Student: The target is a bacterial enzyme of the acetyltransferase-like isoleucine patch superfamily, possibly just one domain.

Target sequence: MSDPTAIWDYGFRDLEIIELGERVSIGAYSEIIVFRRTKHSSLEGRLTLGDGVVISTGVNLRAAGGAISVGAGSAISQHCVVVAANHRLEPGAARIHTAWDETCCGVEIGMNVWIGAGCIVLPGARIGDNAVIAAGSVVRGEVPAGELWGGVPAKYIKTIE

Starting minibinder: SRVFNIRVNGGPVVTIDLDDDGEAGRLSRELVAAMLKVKKDPDNDEYVEEFKRIYEELAKKQQ

Structure prediction before any mutation:
């Protein structure tokens, strides 16, 4: 169930690339942005939320220039940001006028993952099944399945049994 | 609740209220019908133009 205050932003042809499982919930004031194509990238956006995924209050999901997938039973807590692509950083170039980086893009979040409040999940992040991300963390790169990570940038804390 | 807020290509936010008994409800149901046609056939330009026309009409009325 999407809360009435949540905003869905997509292109006129892009509804088909938004795939929601059963019992997905989208919390109040969340913003879900999905574009198949942009002028900034040759890569397509796509959003997949598995069965029972919970997107809490005030979450910003940006699935453009890469896909975002969230596996079944996962929860993204309040005020998180998940972004699939960033501008390339090029010497001498205006920072927001470069194309998006196509080598480090997309976000894959596995099944039964808990992402704590106020986290930022950056392009290229891959979070394995059953992982937990401590509140207030910045995630880049890989988080192995079943591990607790936290911090800015997030680092291993412990293995969860 | 059958209320949705959508934005297309960063345009104005449009409120869809499928249970409204008035003109806003009628336009909302027409908009969703147009959206579903585009979903089934995204390459059909006639369906896309219909979606765009109704979206712009609702956006204008809600300003």
């Amino acid at each position: 169930m999407s809360d009435p205050t949540a905003i869905w932003d997509y292109g006129f042809r892009d509804l088909e690339i938004i795939e929601l499982g059963e019992r997905v919930s989208i919390g109040a004031y969340s913003e879900i942005i999905v574009f198949r194509r942009t002028k900034h990238s040759s890569l397509e956006g796509r959003l997949t939320l598995g069965d029972g995924v919970v997107i809490s209050t005030g979450v910003n999901l940006r699935a453009a220039g890469g896909a975002i997938s969230v596996g079944a039973g996962s929860a993204i807590s309040q005020h998180c940001v998940v972004v699939a692509a960033n501008h390339r950083l090029e010497p001498g170039a205006a920072r927001i006028h470069t194309a998006w980086d196509e080598t480090c893009c997309g976000v894959e979040i596995g099944m039964n993952v808990w992402i704590g409040a106020g986290c930022i999940v950056l392009p290229g992040a891959r979070i394995g099944d059953n992982a937990v991300i401590a509140a207030g963390s910045v995630v880049r790169g890989e988080v192995p399945a079943g591990e607790l990570w936290g911090g800015v940038p997030a680092k291993y804390i412990k293995t969860i049994e | 609740s059958r209320v949705f807020n959508i934005r297309v290509n960063g345009g104005p936010v449009v409120t869809i209220d499928l249970d409204d008994d008035g003109e806003a409800g009628r336009l909302s149901r027409e908009l969703v019908a147009a959206m579903l046609k585009v979903k089934k056939d995204p390459d059909n330009d006639e369906y896309v133009e219909e979606f765009k026309r109704i979206y712009e009409e609702l956006a204008k009325k809600q300003q």

Tutor: All structures and binding effects here are computed rather than measured, and may be mistaken.

Student: What happens with isoleucine in place of Arg7, on the binder's first strand?

Tutor: Predicted affinity falls. Arginine forms salt bridges with the target's Asp9 and Glu31, while its backbone pairs with Trp8 and Tyr10. Isoleucine cannot supply that charge, which may explain why the mutant has no reliable placement.

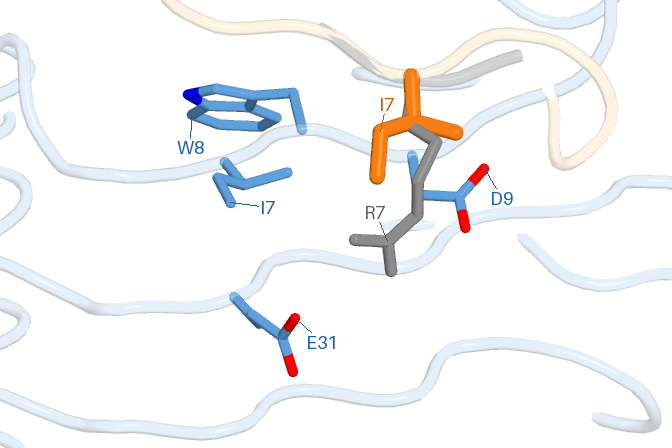
Isoleucine in place of Arg7, with the old side chain gray, the new one orange, and target Ile7, Trp8, Asp9 and Glu31 blue. Throughout, dashed lines are the polar contacts of just the one model drawn; the description keeps to bonds found in a majority of the models.

Student: And valine in place of Lys39, with alanine in place of Pro42?

Tutor: The pair comes out behind in the prediction. Lys39, in the binder's first helix, lies against target Leu15 and Glu16. Pro42, in the following loop, touches Glu16 and hydrogen-bonds to Arg13 through its backbone. Smaller residues may cover this patch poorly, but the new pose is uncertain and neither mutation is isolated.

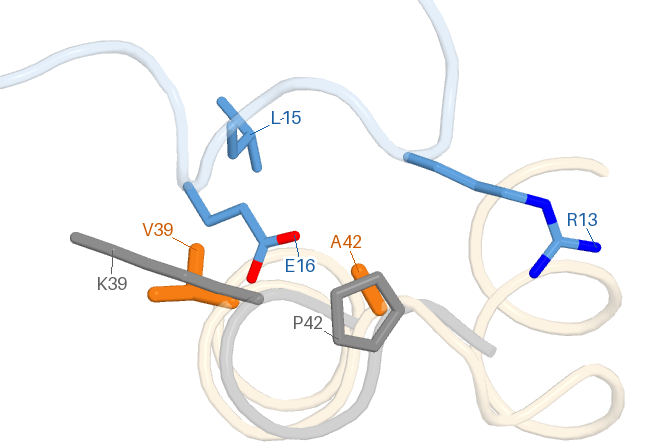
Valine in place of Lys39 and alanine in place of Pro42, with target Arg13, Leu15 and Glu16.

Student: How about glutamate in place of Asp43, in that loop?

Tutor: Predicted affinity holds about steady, so the reference, our best design so far, stays. Both acids only graze target Arg13, and the extra length adds no contact.

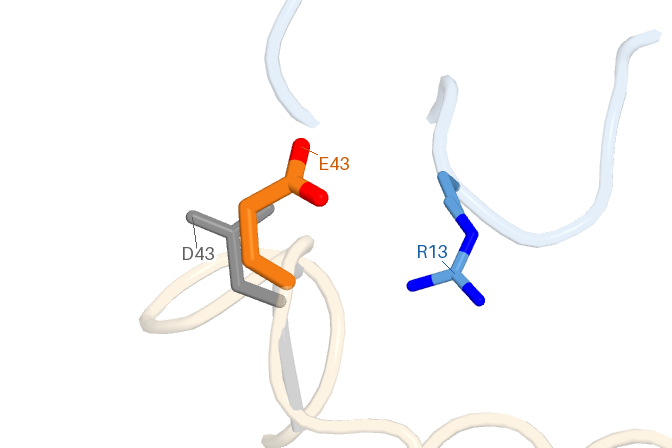
Glutamate in place of Asp43, with target Arg13.

Student: What about leucine in place of Ile6 and tryptophan in place of Phe51?

Tutor: They come out roughly level with the reference in the prediction. On the strand, leucine rests against target Trp8 and Tyr10, which isoleucine only brushed. On the second helix, either aromatic ring meets target Phe12. Binder Lys39 loses Glu16, so gains and losses may cancel.

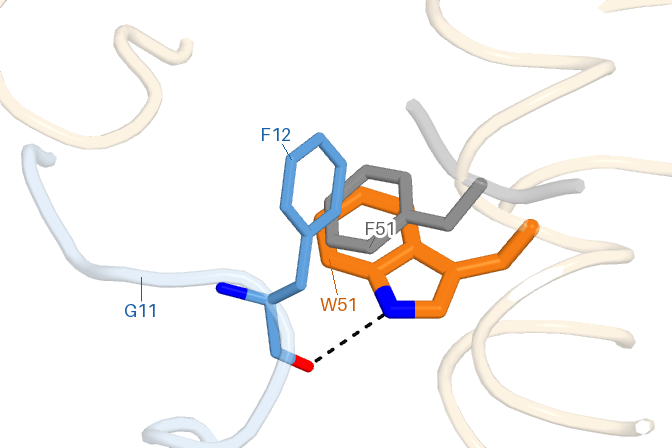
Tryptophan in place of Phe51, with target Gly11 and Phe12.

Student: Take isoleucine in place of Val3 and aspartate in place of Asn9.

Tutor: This step is predicted to stabilize the complex and becomes the reference. Strand position 3 still touches target Pro4. In the loop beyond the strand, the new aspartate keeps the backbone pairing with Tyr10, settles against Gly11 and Phe12, and hydrogen-bonds to Phe12's backbone. Binder positions 9 and 10 lose their bonds to target Asp9. The closer fit along the target's loop may help, though the mutations share the credit.

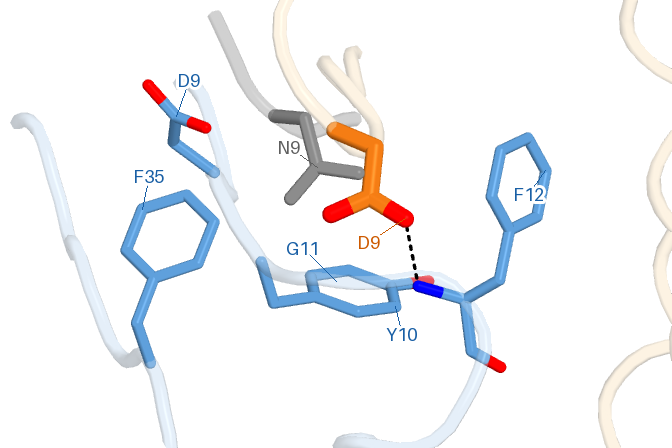
Aspartate in place of Asn9, with target Asp9, Tyr10, Gly11, Phe12 and Phe35.

Student: What does tyrosine in place of Asp45 do?

Tutor: It is predicted to destabilize the complex. Asp45, on the second helix, forms a salt bridge with target Arg13, whereas the neutral ring hardly reaches it. Binder Pro42 also loses its bond to that arginine, which seems to need an acidic partner.

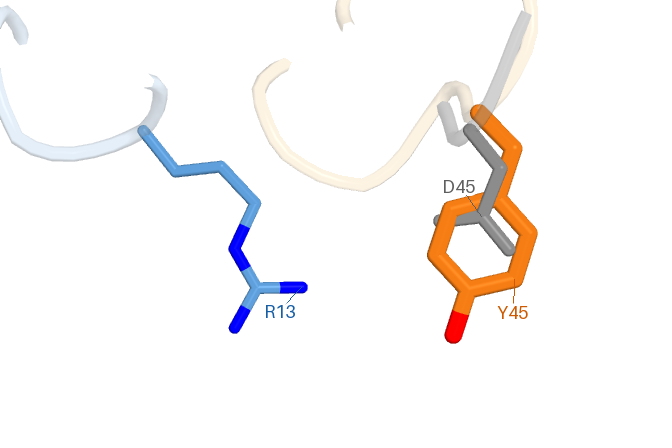
Tyrosine in place of Asp45, with target Arg13.

Student: And isoleucine in place of Val38, in the first helix?

Tutor: Predicted affinity falls sharply. Valine only skims target Phe12 and Arg13, and the mutant has no dependable pose. Crowding is possible, but such faint contacts don't explain the drop.

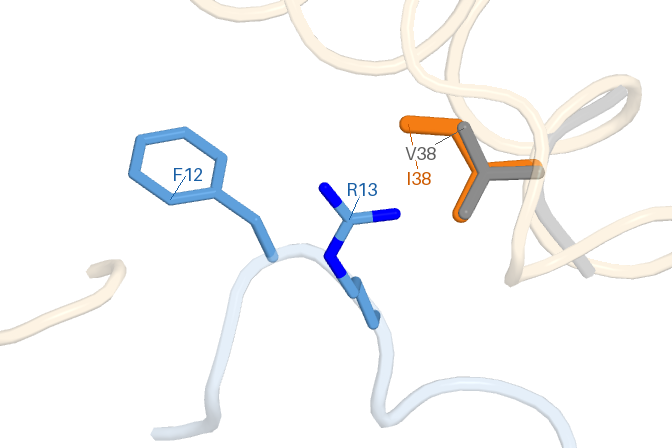
Isoleucine in place of Val38, with target Phe12 and Arg13.

Student: Suppose we have glutamine in place of Arg7 and threonine in place of Val48.

Tutor: That comes out far behind in the prediction. Glutamine lacks the charge for a salt bridge with target Asp9, and threonine puts a hydroxyl where valine, on the second helix, leans on target Arg13. Either could hurt, and the resulting arrangement is too uncertain to say which.

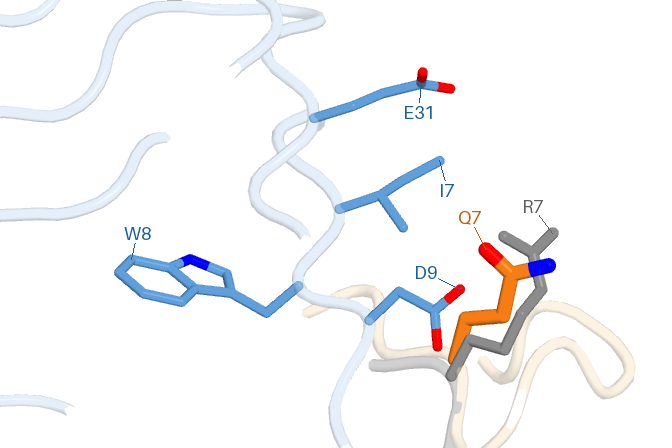
Glutamine in place of Arg7, with target Ile7, Trp8, Asp9 and Glu31.

Student: What about isoleucine in place of Arg7 on the current reference?

Tutor: Again, predicted affinity falls. The backbone pairing survives, the isoleucine touches target Ile7 and Asp9, and binder Lys39 gains bonds to the backbones of target Leu15 and Ile18. Apparently none of this makes up for the missing salt bridge with Asp9.

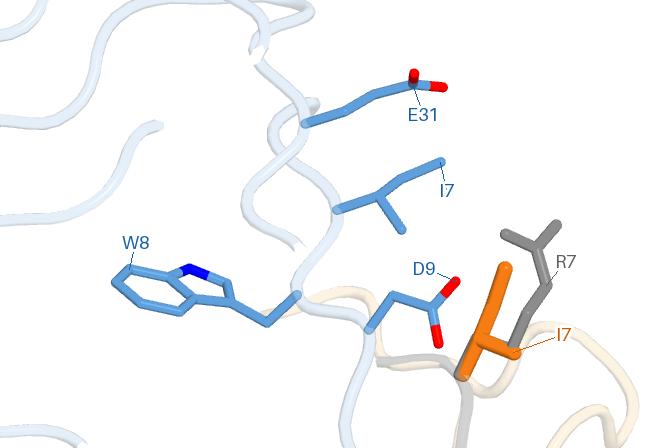
Isoleucine in place of Arg7, with target Ile7, Trp8, Asp9 and Glu31.

Student: How does tyrosine in place of Lys52 fare?

Tutor: It is predicted to destabilize the complex greatly. From the second helix, lysine lies against target Phe12. A rigid ring may not fit where that flexible chain does, but with no trustworthy pose this remains a guess.

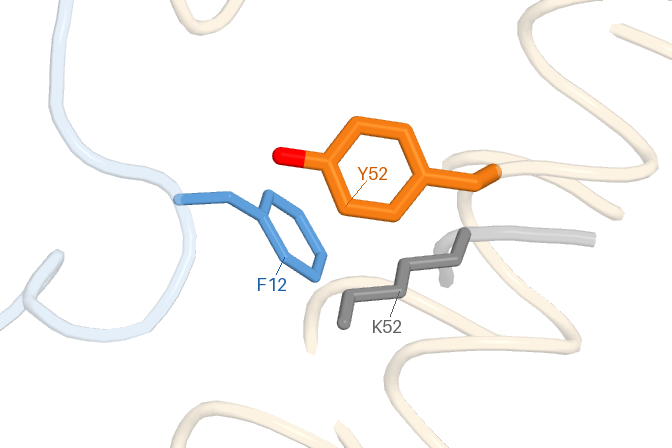
Tyrosine in place of Lys52, with target Phe12.

Student: And serine in place of Val13, with glutamate in place of Asp43?

Tutor: Together they come out behind in the prediction. These loop positions still just brush target Ile7 and Arg13, respectively, but binder Asp9 loses its Gly11 contact and its bond to Phe12. Glutamate alone was neutral earlier, so I suspect the serine, perhaps through a shift in the loop.

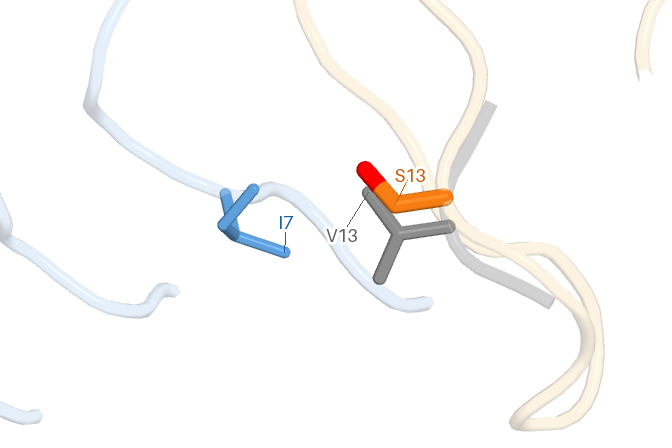
Serine in place of Val13, with target Ile7.

Student: What about leucine in place of Val8, on the first strand?

Tutor: Predicted affinity rises sharply, making this the reference. Valine touches target Gly11 and Phe12, whereas leucine spans Tyr10 and Phe12. Its longer reach probably buries more nonpolar surface between the two rings.

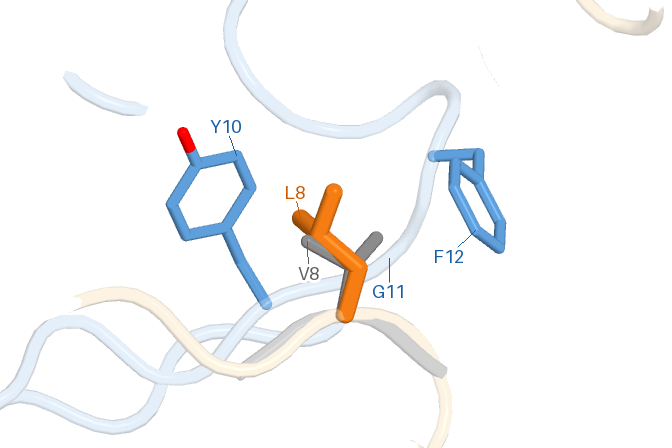
Leucine in place of Val8, with target Tyr10, Gly11 and Phe12.

Student: And valine in place of Ile6?

Tutor: Predicted affinity is essentially unchanged, and the reference stays. Both residues rest on target Tyr10, so the extra methyl group seems dispensable.

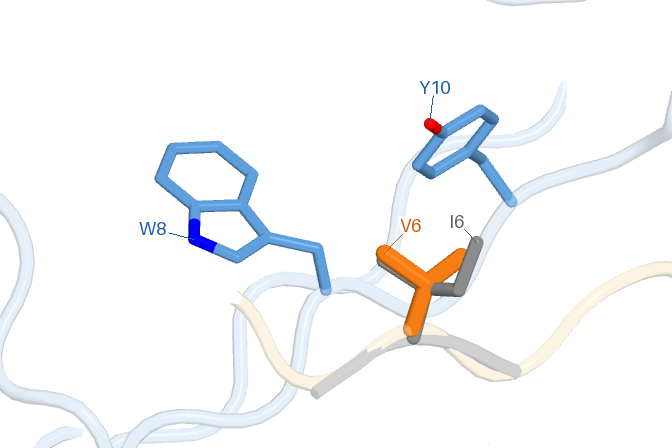
Valine in place of Ile6, with target Trp8 and Tyr10.

Student: Now take alanine in place of Leu8 and glutamine in place of Val13.

Tutor: Predicted affinity falls a long way. Alanine keeps target Phe12 but cannot reach Tyr10, while glutamine touches target Ile7 as valine did. Binder Ile6 also loses Tyr10, and binder Asp9 its bond to Phe12. Losing leucine's bulk is a likely cause, though glutamine may contribute.

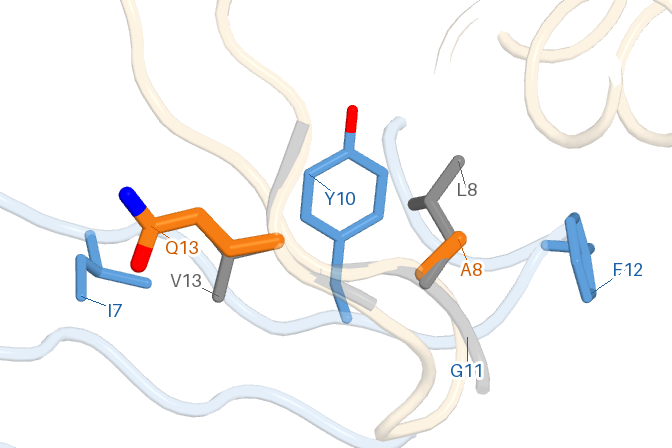
Alanine in place of Leu8 and glutamine in place of Val13, with target Ile7, Tyr10, Gly11 and Phe12.

Student: What happens with alanine in place of Val48?

Tutor: The mutation is predicted to destabilize the complex severely. Alanine still touches target Arg13, and binder Val38 now does too, so the contacts don't account for it. Valine's two methyl groups may fill space that alanine leaves empty.

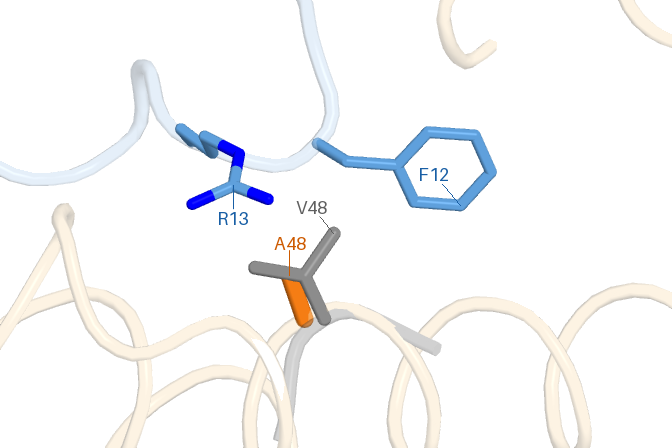
Alanine in place of Val48, with target Phe12 and Arg13.

Student: And valine in place of Ile6, with glutamine in place of Phe51?

Tutor: This comes out ahead in the prediction and becomes the reference. Valine keeps target Tyr10. Where phenylalanine pressed against target Phe12, glutamine hydrogen-bonds to its backbone, although binder Met35 loses target Leu15. Since valine alone was neutral, the gain probably comes from glutamine satisfying a polar backbone group.

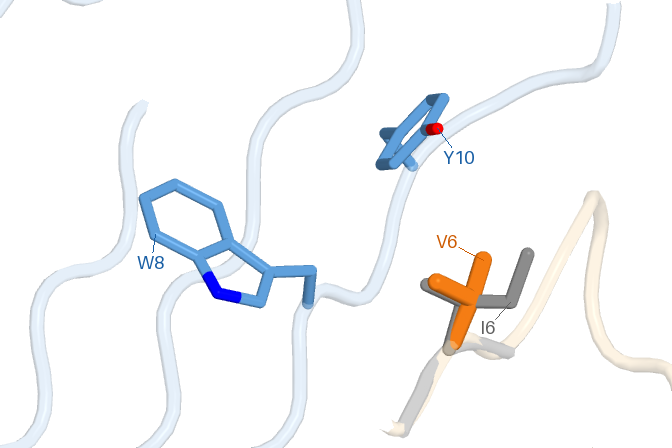
Valine in place of Ile6, with target Trp8 and Tyr10.

Student: Which design is best overall?

Tutor: That last one, which comes out far ahead of the start in the prediction, with a confidently modelled interface. It carries Ile3, Val6, Leu8, Asp9 and Gln51.

Final minibinder: SRIFNVRLDGGPVVTIDLDDDGEAGRLSRELVAAMLKVKKDPDNDEYVEEQKRIYEELAKKQQ

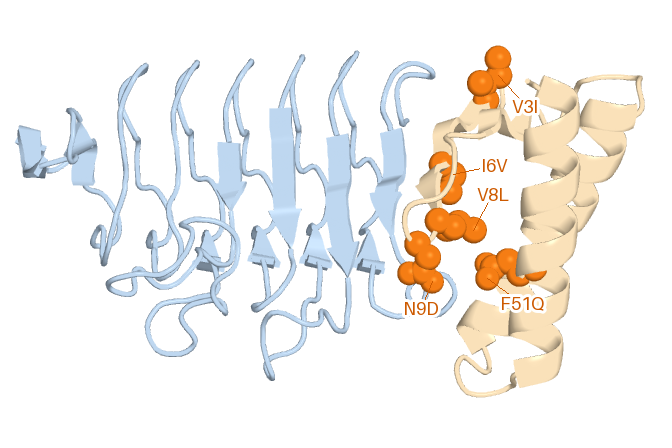
The final complex, with the target pale blue, the binder pale orange and side chains that differ from the start as orange spheres.

Student: So what does this target want from a binder?

Tutor: The predictions favor a strand whose backbone pairs with target Trp8 and Tyr10, through binder Asn5, Arg7 and Asp9. Position 7 should offer a positive charge to target Asp9, and position 8 a leucine-sized hydrophobe to Tyr10 and Phe12, while position 6 accepts isoleucine or valine. Binder Asp9 and Gln51 bond to Phe12's backbone, with Lys52 and Tyr55 lying against that residue. Target Arg13 is best met by an acid at 45 and valine at 48, with Lys39 and Pro42 covering the neighboring loop.

They disfavor removing either salt bridge, shrinking position 48, or putting isoleucine at 38 or tyrosine at 52. Alanine at 8, polar residues at 13 and smaller ones at 39 and 42 also look unfavorable, though those appear only in paired mutations.